The target is a lectin MOA-related protein from Rhodobacterales.

Target sequence: MAKQVTKPVLETTFRNQFDSTDPHMKALVLASDTTFEMPSKTLFDEAYGFAKDAMPHGDTFSKVDFFDCDDFSYIFKGLISKWYQENRPHDLPLAIGISWGLFPGFGNNEIHSMNWVIFDSGELHWIEPQFVNGKAMHEAMRASDTSRDKLNFVLI

Starting binder sequence: GKKYLKKLARLYKKLTGDEEENKMVDEVLENANETGYDQIAKALLQFYAQFKDDPEKMEQLKKMMRSFFRGALYLVKLDEAKN

Modelled complex:
């Protein structure tokens, strides 16, 4: 059921998405492990439901207005990892992390942070973890967006 | 496992020197038990090792570390509220 991906394959996946024209970006994929579990979409949706309920949103809007996009990305990553640790006590880290870059429709042409996940299909998806101003957290978006904006960092 | 989290905390305190931020970091160190955060801390230390002589990257790193600890603190507080 769970499938694995190696660090070099992850790095190649990111370079293919963002680094076609900027060789400096391929040096910014920072992964500390060698092998990662790619979640199924179905199992990830359960973890996502947990994370959505626990994220700062709704009745904490005034507090959420003080959070940066990075804050949400770290919290979301942590909540997904917590759910998996509690419900799937396997030793492999998940293929889910944090990125910083220029993303179409986000960040007002400024560096913005979003989560990424690579599902067991091999597809890279972006997740906007913010619940601000009544907006719902966006579901995973396929990373086939043709934006030429640079990806600064990827953390796994 | 808090090996890299402890190292990152020492680096962050050295780079910022802010008393309020240091209290946040200490609370995270004492109460965090999320293993995925230790691996993120390792990656941030790798960022430091690679870019420590680049002032622009170091300013970015400080922001990334601040968000890391703020996020970790939120998770600590969430776990406390469940008890």

Every structure and binding outcome here comes from computation, and none has been measured.

In terms of predicted binding, I40R/F47Y puts the first candidate on par with the parent sequence, the best design so far. Binder Ile40 lies against target Tyr74 and Lys77, and arginine keeps only the Lys77 contact. Tyrosine at binder position 47 meets target Leu30 and Phe153 just as phenylalanine does. Candidates that merely tie, like this one, are not carried forward.

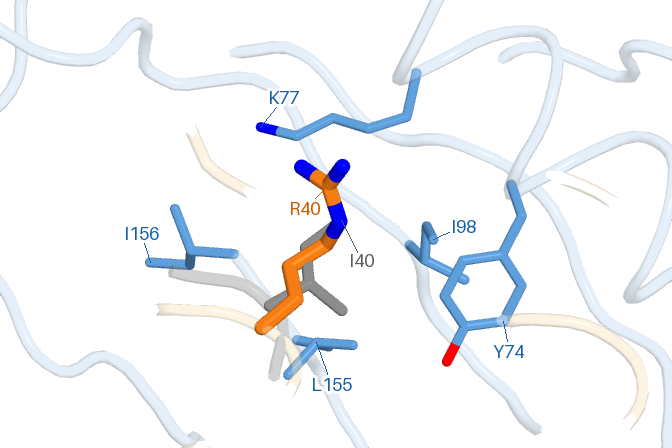
I40R near target Tyr74, Lys77 and Leu155, with the old side chain gray, the new one orange and target residues blue. Throughout, dashed lines are the polar contacts of just the one model drawn; some don't hold up in repeat predictions, and the text doesn't count them.

What K82N does to predicted binding is essentially nothing. Binder Lys82, at the end of helix 4, only grazes target Phe50 and Lys82, so little is lost when asparagine makes no lasting contact.

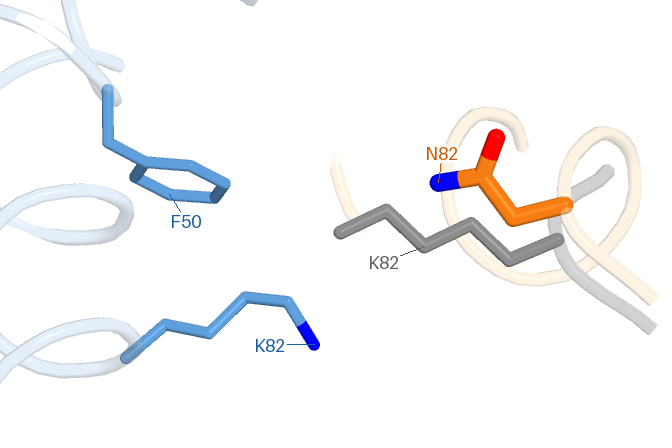
K82N beside target Phe50 and Lys82.

Versus the parent sequence, E34L/Y74L is predicted to bind worse, and is dropped. The binder's loop residue Glu34 only brushes the target, whereas its Tyr74 hydrogen-bonds to the backbone of target Ala54 and rests against Pro56 and Ile75. Losing that ring is a plausible cause, but the substitutions come together, and the candidate cannot be placed reliably on the target.

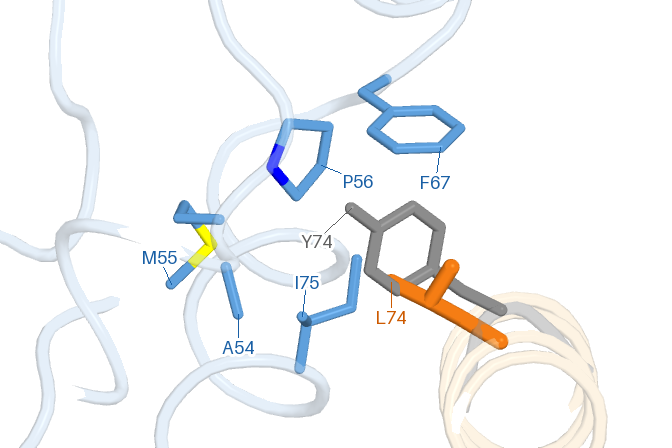
Y74L with target Ala54, Pro56 and Ile75.

Let's talk about Q50G. It leaves computed binding about the same. Binder Gln50, in helix 3, hardly reaches target Leu30, and removing the side chain gives up only that marginal touch.

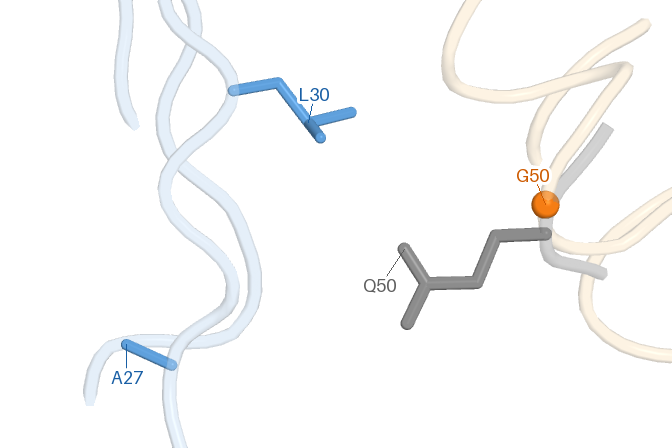
Q50G near target Ala27 and Leu30.

G71W is expected to make the binder far inferior to the parent sequence, and is discarded. Binder Gly71, in helix 4, sits just within reach of target Ile75. With tryptophan, no dependable binding arrangement emerges, which suggests that the large ring cannot fit between the helices.

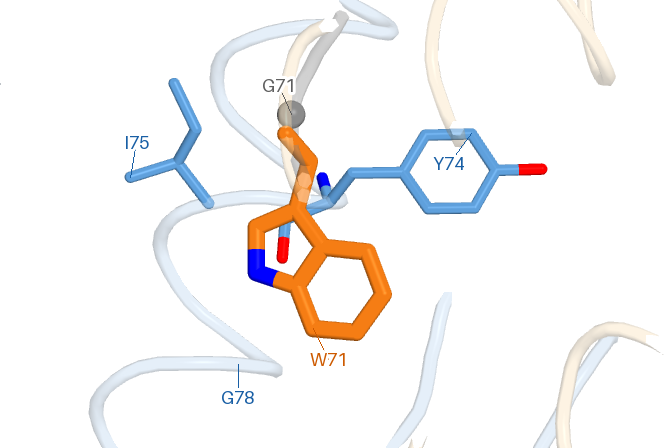
G71W facing target Tyr74, Ile75 and Gly78.

The predicted effect of D79E is next to none. Binder Asp79 forms a salt bridge with target Lys82, and glutamate, longer but equally charged, preserves it.

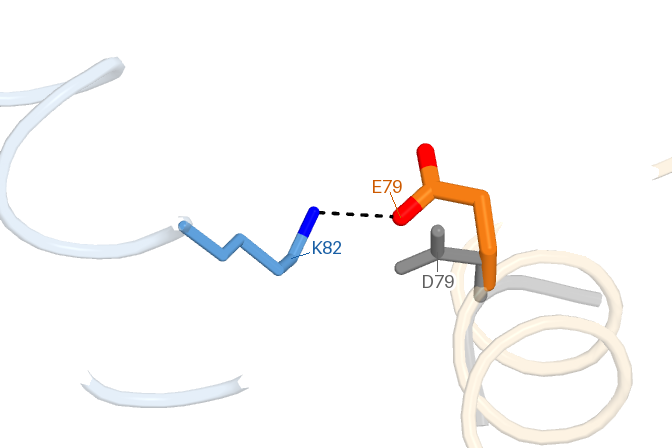
D79E beside target Lys82.

Compared with the parent sequence, L75W binds worse in the prediction and is set aside. Binder Leu75 fits against Gly78 and Leu79 on a target helix. The tryptophan candidate's placement is uncertain, so crowding by the ring is only a likely explanation.

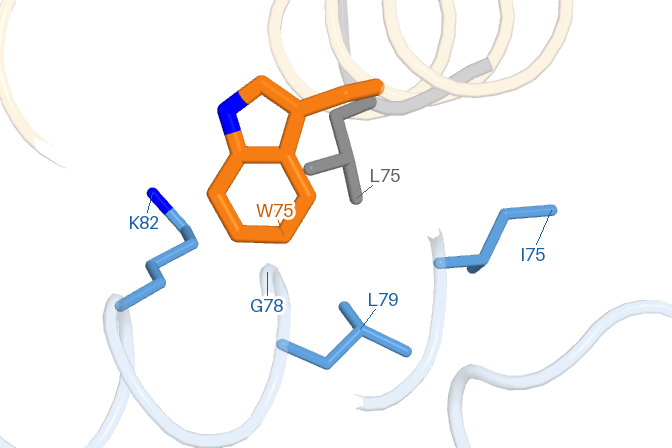
L75W with target Ile75, Gly78, Leu79 and Lys82.

Consider Q50E. It doesn't appreciably change predicted binding. Glutamate, like glycine earlier, loses the faint contact with target Leu30 and finds no stable partner, so binder position 50 appears peripheral.

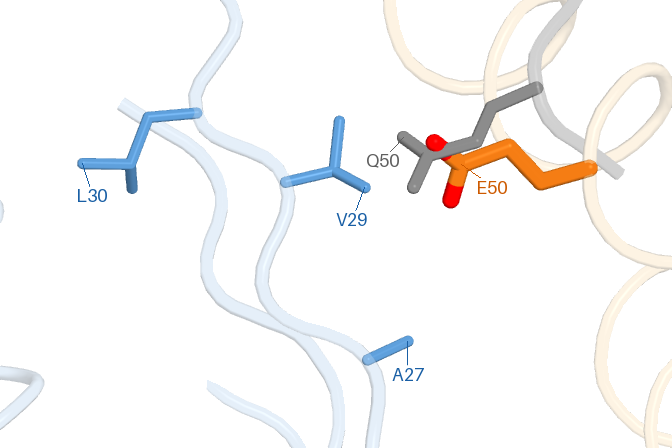
Q50E near target Ala27, Val29 and Leu30.

In terms of modelled binding, G71A makes the binder superior, and this candidate becomes the parent sequence. Where glycine scarcely meets target Ile75, alanine nestles against both Ile75 and Tyr74. Binder Arg70 loses some packing with target Asp71 but retains their salt bridge. The gap seems to hold a methyl group comfortably, though not tryptophan, and alanine's greater helix-forming tendency may also help.

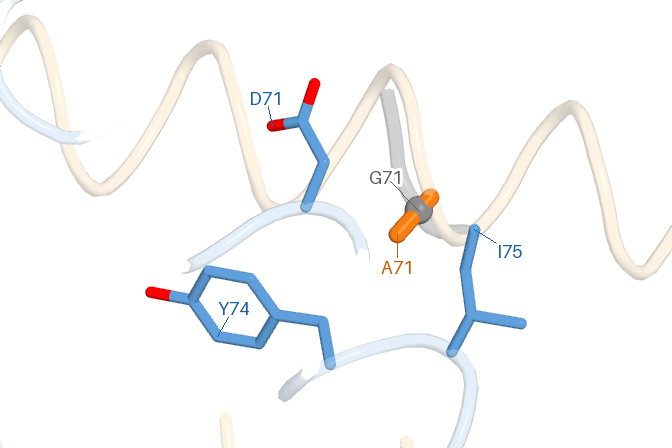
G71A against target Asp71, Tyr74 and Ile75.

E34D does essentially nothing to computed binding. In the current parent sequence, binder Glu34 forms a salt bridge with target Lys82, while the shorter aspartate only skims Gln85. Binder Tyr74 also loses contact with target Phe61. Apparently neither interaction is essential.

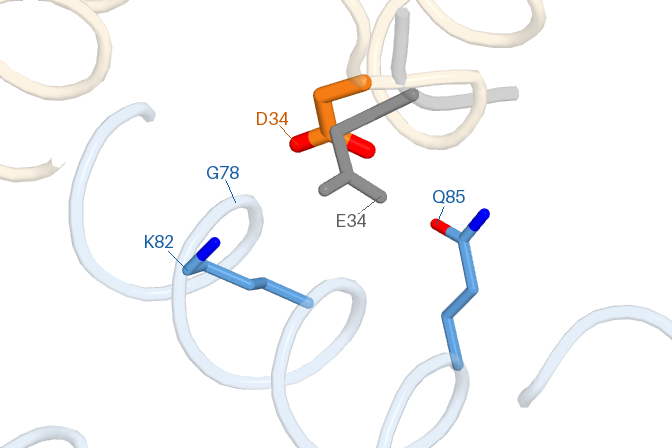
E34D near target Gly78, Lys82 and Gln85.

Versus the parent sequence, Q39L/Q46Y is predicted to bind about equally well. In helix 3, binder Gln39 lightly touches a scatter of target residues, of which leucine retains only Ser32. Tyrosine at binder position 46 keeps glutamine's contact with target Leu30 and adds Leu28, while binder Lys42 slips off target Ser32. The gains and losses may cancel, or all be minor.

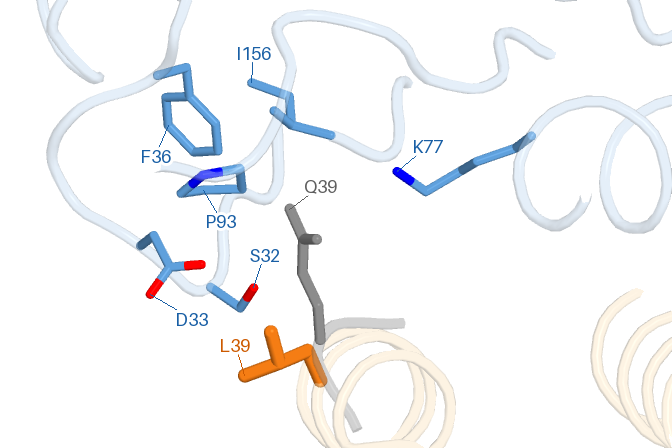
Q39L among target Ser32, Asp33, Lys77 and Ile156.

Now take R70Y. It leaves predicted binding much as it is. Binder Arg70's salt bridge with target Asp71 disappears, and tyrosine establishes nothing in its place. The contacts alone don't explain why this costs so little.

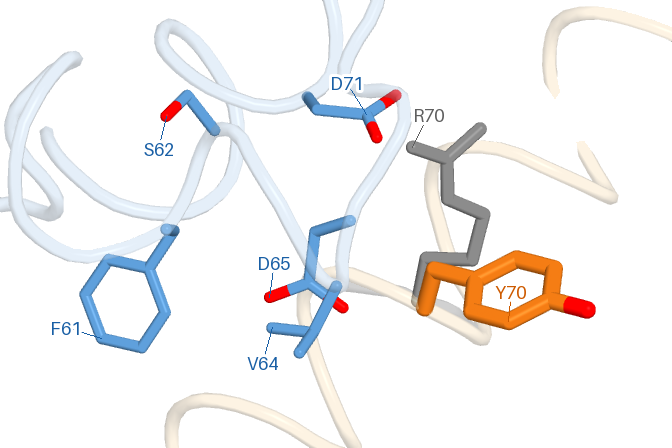
R70Y near target Phe61, Asp65 and Asp71.

G36F/D79E is expected to make the binder far superior, and both substitutions enter the parent sequence. Binder Gly36, at the start of helix 3, has no consistent target contact, whereas phenylalanine lays its ring over target Gly78 and Ser81. These small residues leave an open patch that a flat hydrophobic group can cover. Binder Glu79 keeps the salt bridge to target Lys82 but approaches the similarly charged Glu86. Since D79E alone is neutral in an earlier parent sequence, Phe36 probably supplies the gain.

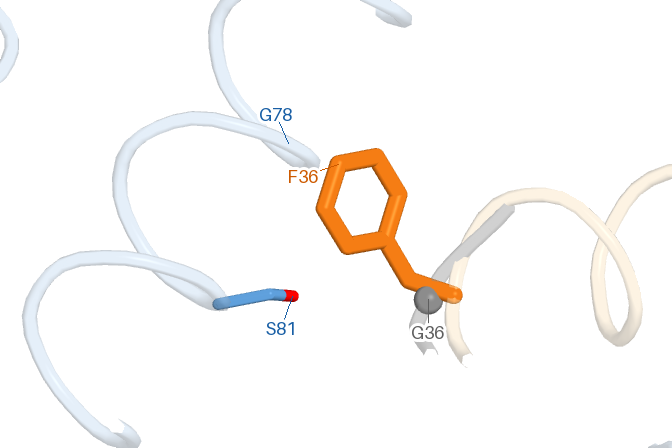
G36F over target Gly78 and Ser81.

What A43I does to predicted binding is improve it, so it joins the parent sequence. Binder Ala43, in helix 3, contacts Leu30 and Leu155 on the target's strands. Isoleucine keeps both and extends to Ala31 and Ser32, presumably burying more of this largely nonpolar surface.

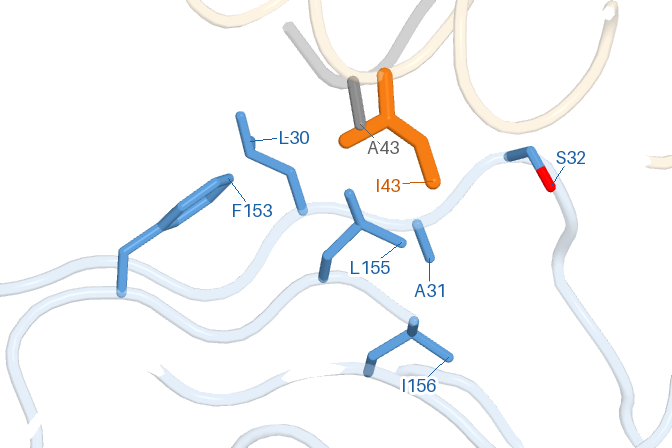
A43I with target Leu30, Ala31, Ser32 and Leu155.

Against the parent sequence, Y74H binds about equally well in the model. Histidine at binder position 74 keeps tyrosine's contacts with target Pro56, Phe67 and Ile75, but not the hydrogen bond to the Ala54 backbone. Binder Ser67 also loses its hydrogen bond to target Asp70. Ring packing therefore seems to matter more here than either bond.

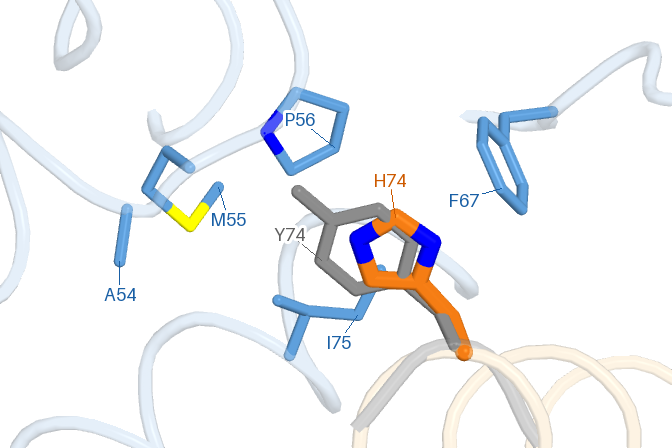
Y74H with target Ala54, Pro56, Phe67 and Ile75.

Let's turn to K57L/F68N. It hurts predicted binding and is not kept. Leucine at binder position 57 reaches target Phe153, which lysine no longer does in this parent sequence. Asparagine at binder position 68 still touches target Tyr74, but replaces a hydrophobic ring with a small polar group. Among other shifts, binder Gln60 loses its hydrogen bond to target Asn152, while binder Tyr37 gains one to the backbone of target Tyr74. Losing Phe68 may be the cost, though the pair cannot be separated.

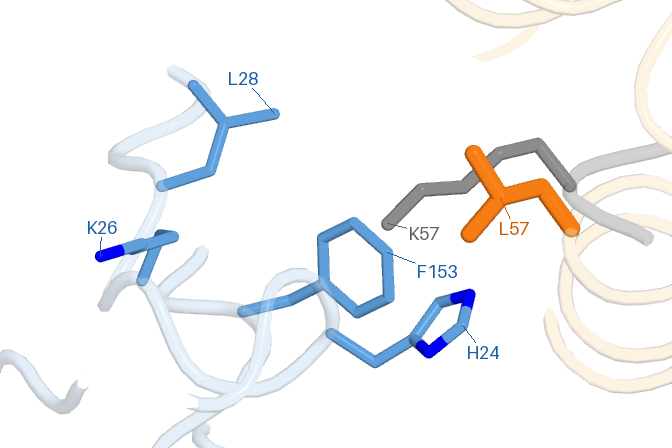
K57L near target His24, Leu28 and Phe153.

In terms of predicted binding, F36Y/F68E makes the binder inferior, so the parent sequence stands. Tyrosine at binder position 36 keeps target Gly78 and Ser81 and adds Lys82. Glutamate at binder position 68 still meets target Tyr74, but puts a charge where an aromatic ring sat. Nearby, binder Tyr37 gains contacts, Ser67 loses its hydrogen bond to target Asp70, and Leu75 shifts from target Ile75 toward Gly78. Both candidates that make position 68 polar fare worse, which implicates that change without isolating it.

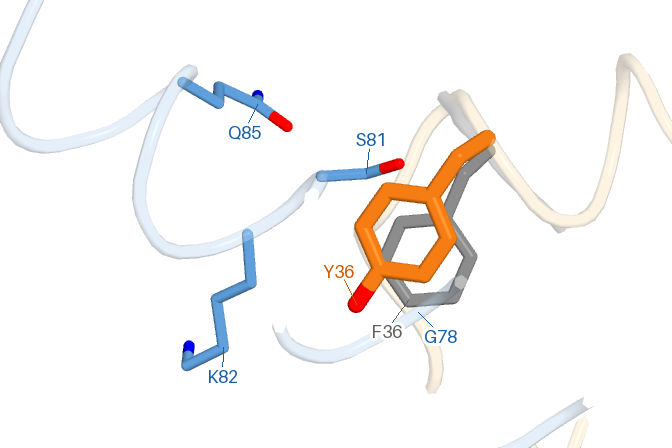
F36Y with target Gly78, Ser81, Lys82 and Gln85.

The best design overall carries G36F/A43I/G71A/D79E. It is predicted to bind far better than the starting binder, and its interface is modelled with confidence.

Final binder sequence: GKKYLKKLARLYKKLTGDEEENKMVDEVLENANETFYDQIAKILLQFYAQFKDDPEKMEQLKKMMRSFFRAALYLVKLEEAKN

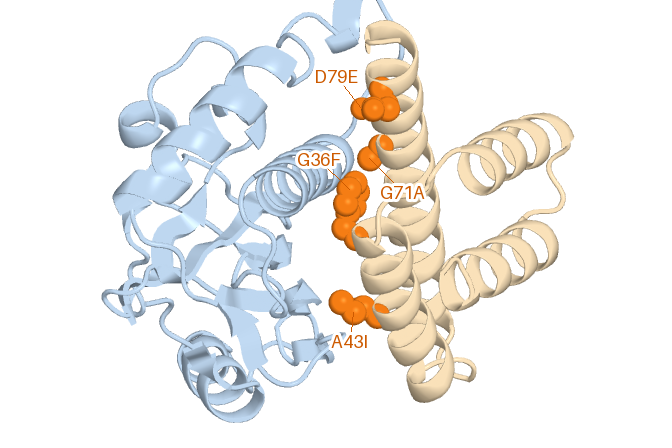
The final complex, with the target pale blue, the binder pale orange and side chains that differ from the start as orange spheres.

For this target, the predictions favor close, mostly hydrophobic packing from binder helices 3 and 4, with each side chain sized to its space. Helix 3 does best with phenylalanine at position 36, over target Gly78 and Ser81, and isoleucine at 43, against target Leu30 and Leu155. Binder Ile40, Phe47, Phe51 and Met64 complete the contact with target Tyr74 and the surface around Leu28 and Phe153.

In helix 4, the favored residues are alanine at 71, leucine at 75, a ring such as tyrosine or histidine at 74, and probably phenylalanine at 68, all facing the target's Tyr74 to Leu79 stretch. Binder Ser67 hydrogen-bonds to target Asp70 and Asp71, and either acidic residue at binder position 79 pairs with target Lys82. The salt bridges from binder positions 34 and 70 look dispensable, and positions 50 and 82 appear to contribute little.

The predictions argue against tryptophan at binder position 71 above all, and also at 75. More tentatively, because these were tested only in pairs, they disfavor a polar residue at 68 and leucine at 74.